Engineer: The target is a DUF1801 domain-containing protein from Pyruvatibacter mobilis: MAGKVRQQGKATAGNGAACQRAIDVICGLIREEAALLPETGGLEETRKWGQLAFLPRNKCVGTTLRVAVASETPPRVGLYVHCQTSLIATCRDLFGGRLTYEGTRAVVFDAGKPLPVDELRHISRMALTYHIAKKRLSAKSQ

The starting nanobody, numbered sequentially along its chain, is: QVQLVESGGGLVQPGRSLRLSCAASGYTISQYLSAWYRQAPGKQRELVASIFRSGRTNYADSVKGRFTISRDNGKNTVYLQMNSLKPEDTAVYYCNVYPPYYWGQGTQVTVSS

Backbone model:
Amino acid sequence: MAGKVRQQGKATAGNGAACQRAIDVICGLIREEAALLPETGGLEETRKWGQLAFLPRNKCVGTTLRVAVASETPPRVGLYVHCQTSLIATCRDLFGGRLTYEGTRAVVFDAGKPLPVDELRHISRMALTYHIAKKRLSAKSQ
Amino acid sequence: QVQLVESGGGLVQPGRSLRLSCAASGYTISQYLSAWYRQAPGKQRELVASIFRSGRTNYADSVKGRFTISRDNGKNTVYLQMNSLKPEDTAVYYCNVYPPYYWGQGTQVTVSS
């Protein structure tokens, strides 16, 4: 398959395809990480408010990830977490200015550039194990 | 069950080197991100270096070019090679593994004349 369709310079239409390709990659990485985490009891995939959402079936283990278009022009995709978690704060600590953040709720990626796979896998694992990791941190600090 | 044991700290003169070790048992370090943190008196714990599952590394700006994180999967051990040590590097150094979070007890590094 030639890459011409994926790379065509159609303005907003080409950006939509780039966003969808980025979403597919991110979702694939989430599924791969979940498969390595038997404590989750498996991964539930659903839609919340029209966005793809992923959460561990054992809800006491981790928290929900959502994946959605953040903008089409420029083409950006967001990986969204519950705003009351410390996940984005941890990402800022670990990754700093190498990623782009939105408050306490999102990491945002340029859909026109190669995605940061190592960071995406790690963020996925952090979210999917969020509650057990939080309990361990709380117990240690006491 | 899971243990992380840091070693290799001590008192050294500025400009010298130390190598910290973090021996893991009860789990396999190559499956996770490993990191070194440090905490100086009165300061917050800060990330020093990390190594991804892929082997890709990341460093705080204050240690780039002086510190190297590495791991030996056969020994299930993570290392921090600290060269050209400065008094500002004085801290308790902690090994950490993400996720699930495991912390070692820390090892003291003191750099002074």

Analyst: All structures and changes in binding here are predictions, not measurements.

Engineer: What does S54Y do in the binder's CDR2?

Analyst: Predicted affinity is much lower. Ser54 hydrogen-bonds to the target's Asp118, whereas tyrosine rests against target Arg121 instead. Binder Asn58 also loses its hydrogen bond to target Arg98. The ring seems a poor substitute for a small, well-placed hydroxyl.

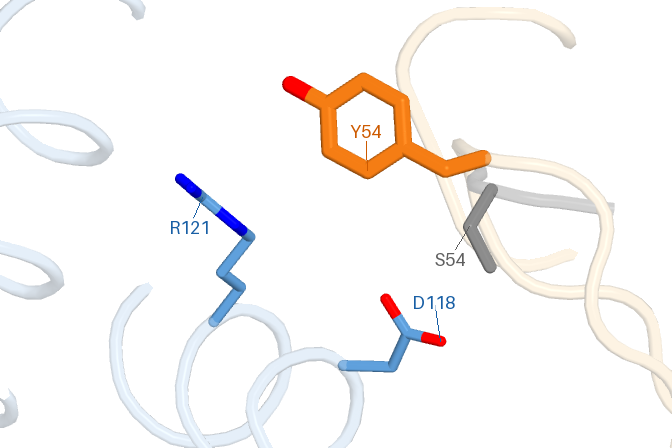
S54Y beside target Asp118 and Arg121, with the old side chain gray, the new one orange and target residues blue. Each close-up shows one of several predicted models, with close polar atoms joined by dashes; the discussion ignores those that don't recur across predictions.

Engineer: How about Y98F with Y102E, in CDR3?

Analyst: The pair raises predicted affinity and becomes the reference. Phe98 keeps tyrosine's contacts with target Leu94 and His122, so the hydroxyl looks dispensable. Tyr102 lies against target Arg136, while Glu102 only grazes target Leu137, which binder Tyr101 stops touching. An acid may suit this basic stretch of the target, but the contacts don't explain the gain or single out either swap.

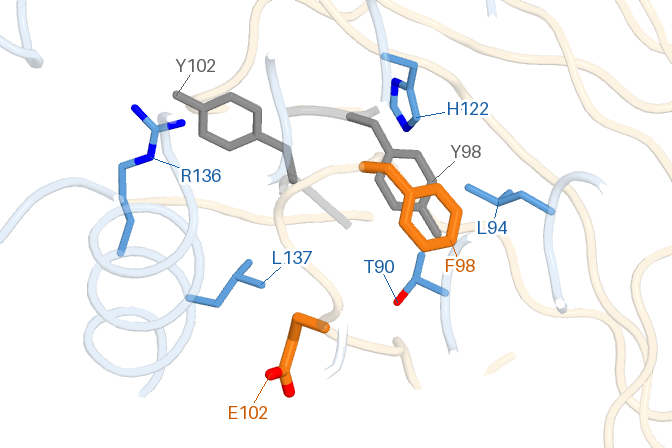
Y98F and Y102E with target Leu94, His122, Arg136 and Leu137.

Engineer: And R53M with S54V?

Analyst: Predicted affinity falls sharply, and the candidate has no reliable docked position. The swaps remove Arg53's salt bridge to target Glu33 and Ser54's hydrogen bond to target Asp118. Nonpolar side chains can supply neither, though their shares of the loss are unknown.

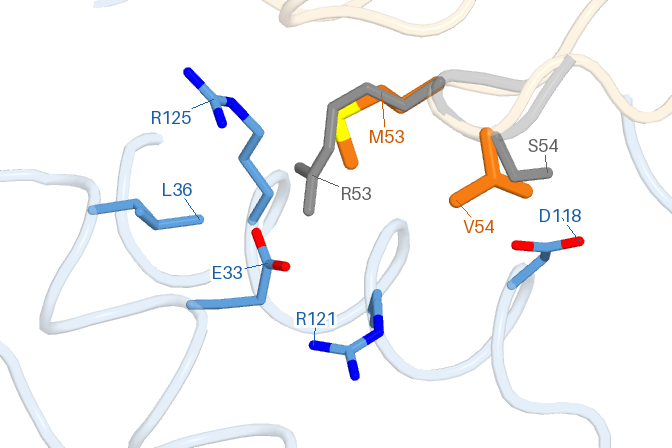
R53M and S54V laid onto the reference pose, near target Glu33, Asp118 and Arg121.

Engineer: What if Y32N in CDR1 accompanies S54K?

Analyst: That gives far lower predicted affinity. Asn32 hydrogen-bonds to target Arg125, which Tyr32 only brushes. But Lys54 gives up serine's bond to target Asp118 and puts positive charge near target Arg121. The binder shifts, and its Asn58 no longer lies against target Arg98. Repulsion may contribute, though neither swap is isolated.

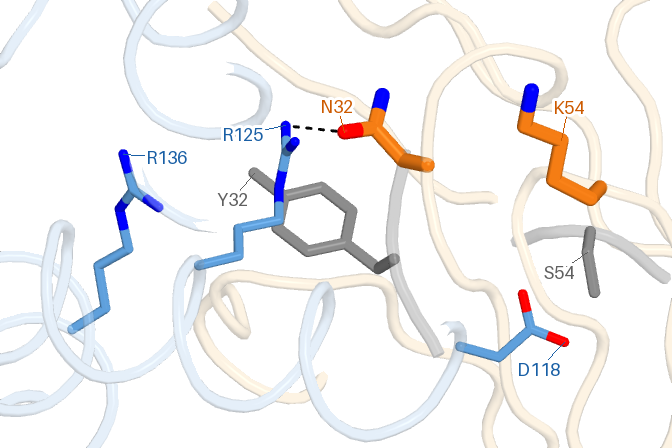
Y32N and S54K with target Asp118, Arg125 and Arg136.

Engineer: What happens with R56M, in CDR2?

Analyst: Predicted affinity drops a long way. Arg56 forms salt bridges with target Asp118 and Glu119, which methionine hardly reaches. The binder moves, bringing its Phe98 against target Met126. Pairing with the acids apparently outweighs Arg56's closeness to the positive target Arg98.

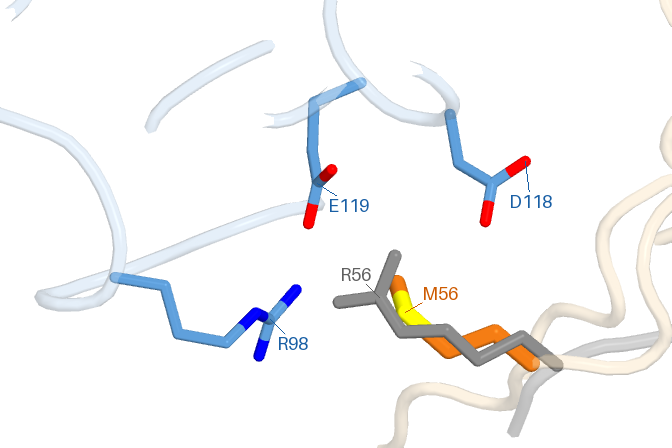
R56M with target Arg98, Asp118 and Glu119.

Engineer: How do F52Y and N58S fare together?

Analyst: They lower predicted affinity. Phe52 lies across target Phe95, Asp118 and Glu119, while Tyr52 keeps only Phe95. The shorter Ser58 loses asparagine's hydrogen bond and packing with target Arg98. Binder Pro100 gains contact with target Arg136, but that seems too little to offset a looser CDR2.

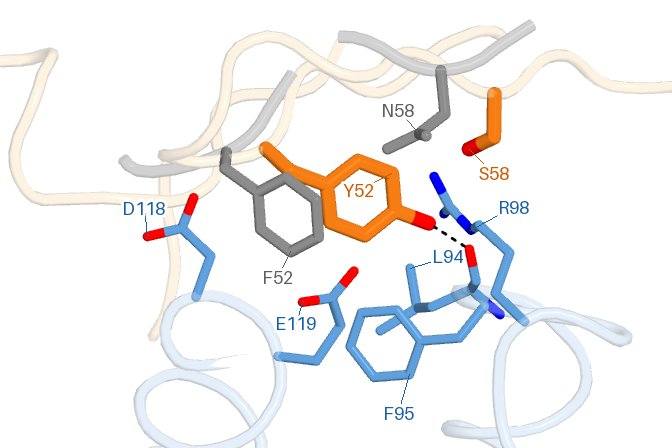
F52Y and N58S with target Phe95, Arg98, Asp118 and Glu119.

Engineer: What about L33A, in CDR1?

Analyst: Predicted affinity is far lower, with no dependable binding arrangement. Leu33 sits against target His122, and alanine's methyl group is probably too short to fill that space.

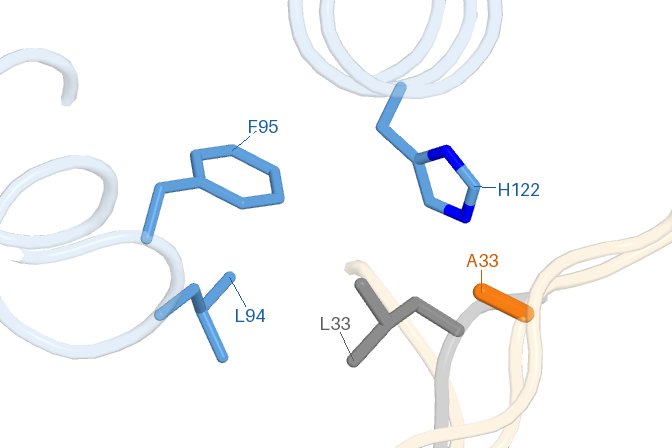
L33A with target Leu94, Phe95 and His122.

Engineer: And L33S at the same position?

Analyst: The result is much lower predicted affinity. Serine only skims target His122. Binder Phe98 picks up target Met126, but binder Asn58 loses its packing against target Arg98. Together with alanine, this suggests position 33 needs leucine's nonpolar bulk.

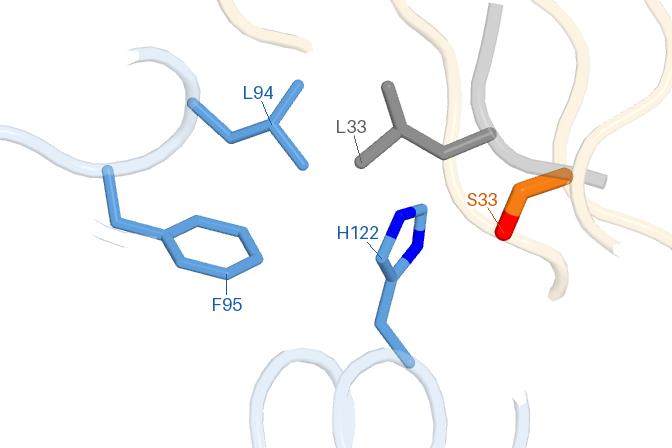
L33S with target Leu94, Phe95 and His122.

Engineer: Where does Y27R in CDR1 with Y101N in CDR3 land?

Analyst: Far below the reference in predicted affinity. Neither tyrosine nor arginine at 27 holds a steady target contact here. Tyr101 rests on target Met126, whereas Asn101 meets target Ala133. The binder repositions, with its Phe98, Pro100 and Trp103 gaining target Met126, Arg136 and Leu137, respectively. Losing the ring may unseat CDR3, but Arg27 could share the cost.

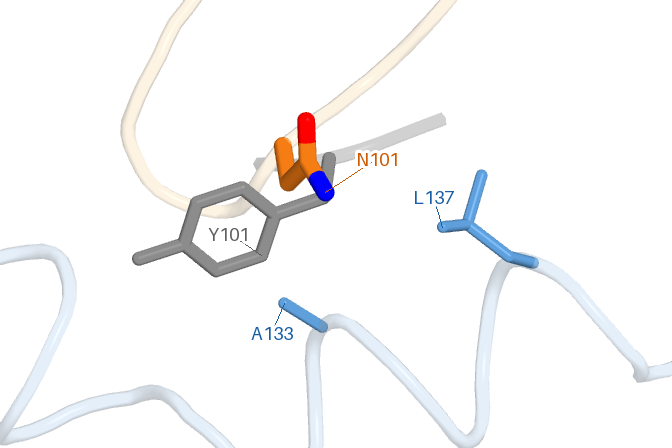
Y101N near target Ala133 and Leu137, with the old binder laid onto the new pose.

Engineer: What comes of R53P with Y101D?

Analyst: Predicted affinity is greatly reduced, and the binding mode is uncertain. Proline removes Arg53's salt bridge to target Glu33 and constrains the backbone. Aspartate puts a charge where Tyr101 meets the nonpolar target Met126. Either could be responsible.

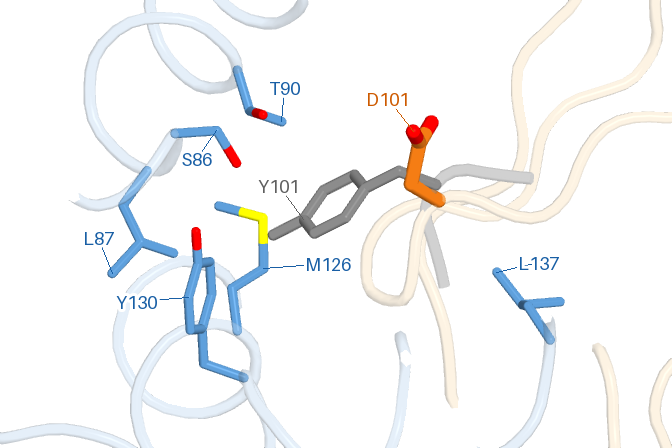
Y101D laid onto the reference pose, near target Thr90, Met126 and Tyr130.

Engineer: What does F98G do in CDR3?

Analyst: Predicted affinity is higher, making this candidate the reference. Glycine gives up the ring's packing against target Leu94 and His122, keeping only a faint touch on the latter. Its neighbors gain, though: binder Pro99 now meets target His122, and binder Pro100 reaches target Thr129 and Ile132. Less bulk or more backbone freedom probably lets the prolines settle against the target's helix.

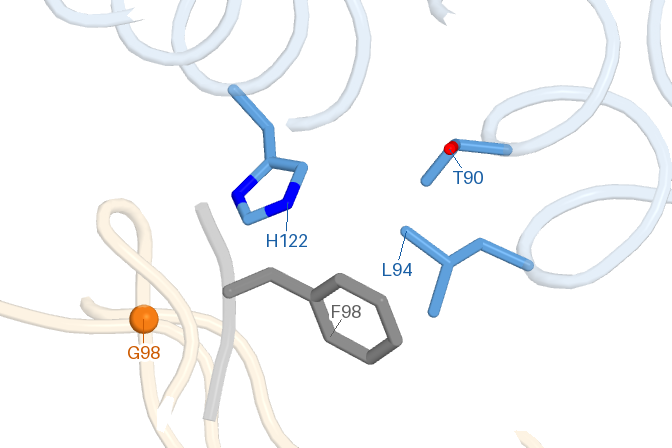
F98G with target Thr90, Leu94 and His122.

Engineer: How does Y27E compare?

Analyst: Predicted affinity is essentially unchanged, so the reference stays. Tyr27 now hydrogen-bonds to target Arg136, and glutamate finds no lasting partner despite its complementary charge. Binder Tyr32 gains packing with target Arg125, and binder Pro99 a backbone hydrogen bond to it, which may compensate.

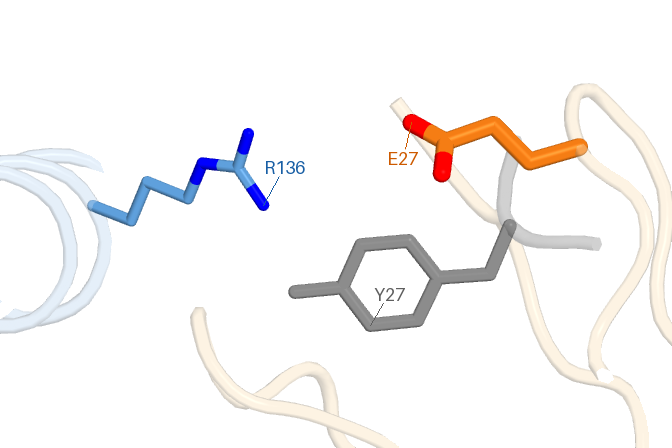
Y27E with target Arg136.

Engineer: And F52Y paired with R53K?

Analyst: Predicted affinity goes down. Tyr52 keeps phenylalanine's contacts with target Phe95, Asp118 and Glu119 and adds a hydrogen bond to Glu119. Lys53 preserves the salt bridge to target Glu33 and remains near target Arg125, though no longer near Arg121. These contacts don't account for the decline.

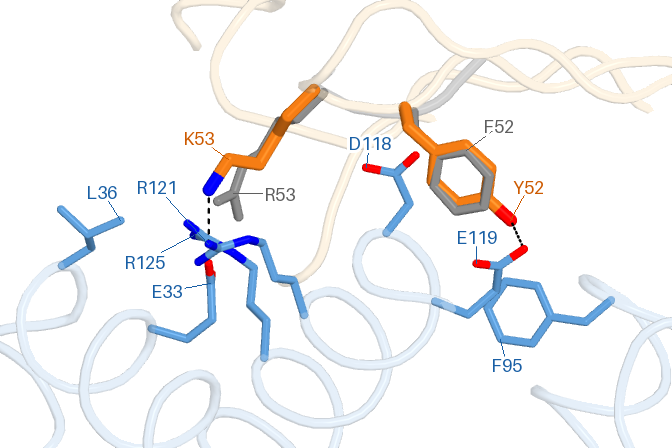
F52Y and R53K with target Glu33, Phe95, Glu119 and Arg125.

Engineer: What about G98H with P99S?

Analyst: This candidate has lower predicted affinity. His98 grazes target Arg125 and Thr129 instead of His122. Pro99 lies against target His122, Arg125 and Met126, while serine retains only Met126. Binder Pro100 loses target Thr129 and Ile132, and binder Tyr101 its hydrogen bond to His122. The pair seems to undo the close fit that comes with glycine.

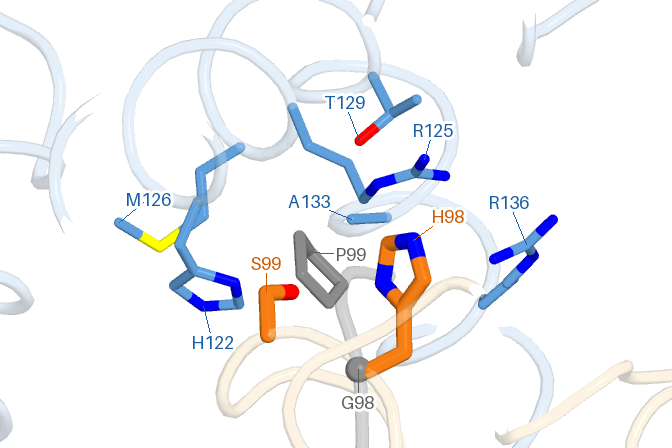
G98H and P99S with target His122, Arg125, Met126 and Thr129.

Engineer: How do Y32E and P99T do?

Analyst: Predicted affinity stays about level, and the reference stands. Glu32 turns tyrosine's light touch on target Arg125 into a salt bridge. Thr99 loses proline's contacts and just brushes target Ala133. Binder Pro100 trades target Thr129 and Ile132 for Thr90, binder Tyr101 loses its bond to target His122, and binder Leu33 gains target Phe95. The gains and losses may cancel.

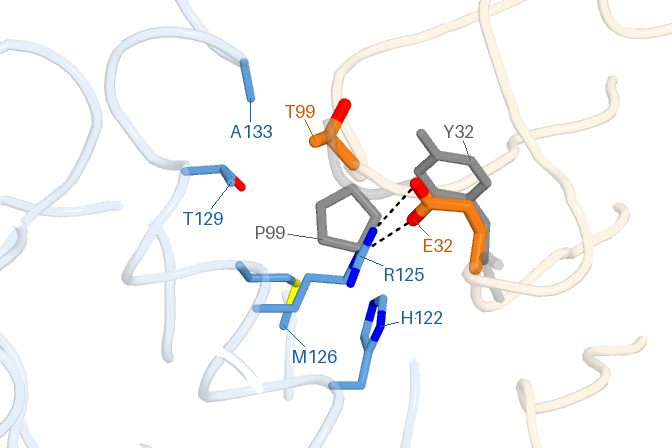
Y32E and P99T with target His122, Arg125, Met126 and Ala133.

Engineer: What does F52I do alone?

Analyst: It leaves predicted affinity much lower. Isoleucine touches target Phe95 but misses Asp118 and Glu119. Binder Arg53 and Arg56 lose their salt bridges to target Glu33 and Asp118, respectively. Binder Tyr32 gains target Arg125, and binder Leu33 gains target Leu94 and Phe95, apparently to little avail. The flat ring may help position CDR2's charges.

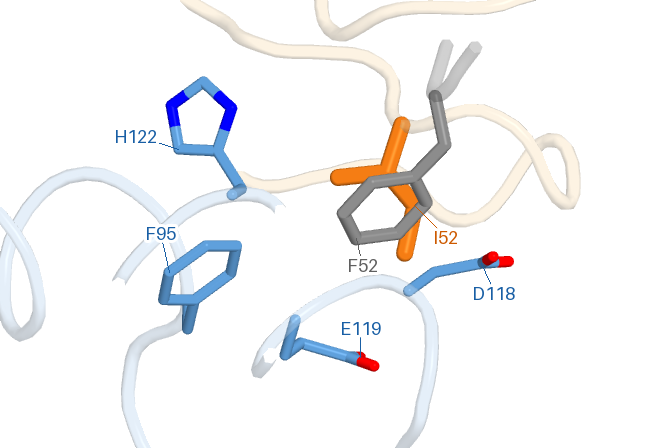
F52I with target Phe95, Asp118, Glu119 and His122.

Engineer: And F52W?

Analyst: Predicted affinity falls steeply. Tryptophan keeps target Phe95 and Asp118 but exchanges Glu119 for His122. Binder Tyr32 gains target Arg125, while the framework's Leu47 leaves target Leu94 and binder Asn58 loses its bond to target Arg98. The site seems to need phenylalanine's particular size and shape.

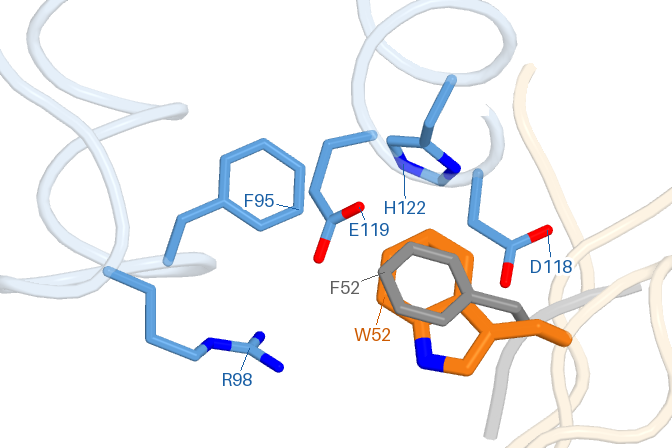
F52W with target Phe95, Arg98, Asp118, Glu119 and His122.

Engineer: Which design is best overall?

Analyst: The one carrying Y98G and Y102E relative to the start. Its predicted affinity is much higher than the starting nanobody's, and its interface is confidently modelled, with Glu102 now forming a salt bridge to target Lys140. Its sequence is: QVQLVESGGGLVQPGRSLRLSCAASGYTISQYLSAWYRQAPGKQRELVASIFRSGRTNYADSVKGRFTISRDNGKNTVYLQMNSLKPEDTAVYYCNVGPPYEWGQGTQVTVSS

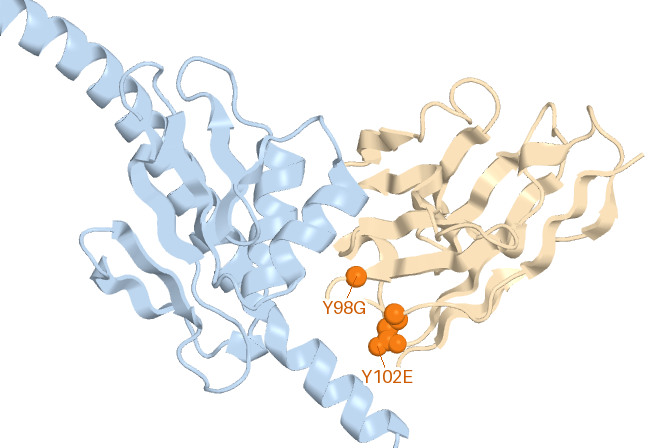
The final complex, with the target pale blue, the binder pale orange and side chains differing from the start as orange spheres.

Engineer: What does this target want from a binder?

Analyst: The predictions favor keeping CDR2 intact: Phe52 across target Phe95, Asp118 and Glu119, a small hydrogen-bonding Ser54 at Asp118, and a positive Arg56 at both acids. Binder Leu33 supplies nonpolar bulk against target His122. Binder Arg53 at target Glu33, Asn58 at target Arg98 and Tyr101 at target Met126 also look worth keeping, though they change only in paired swaps.

In CDR3, the predictions favor glycine at 98, with Pro99 and Pro100 against the target's helix, and probably an acid at 102. Binder position 27 tolerates glutamate, as does 32 alongside Thr99. Avoid shrinking Leu33, reshaping Phe52, enlarging Ser54, neutralizing Arg56 or restoring bulk at 98.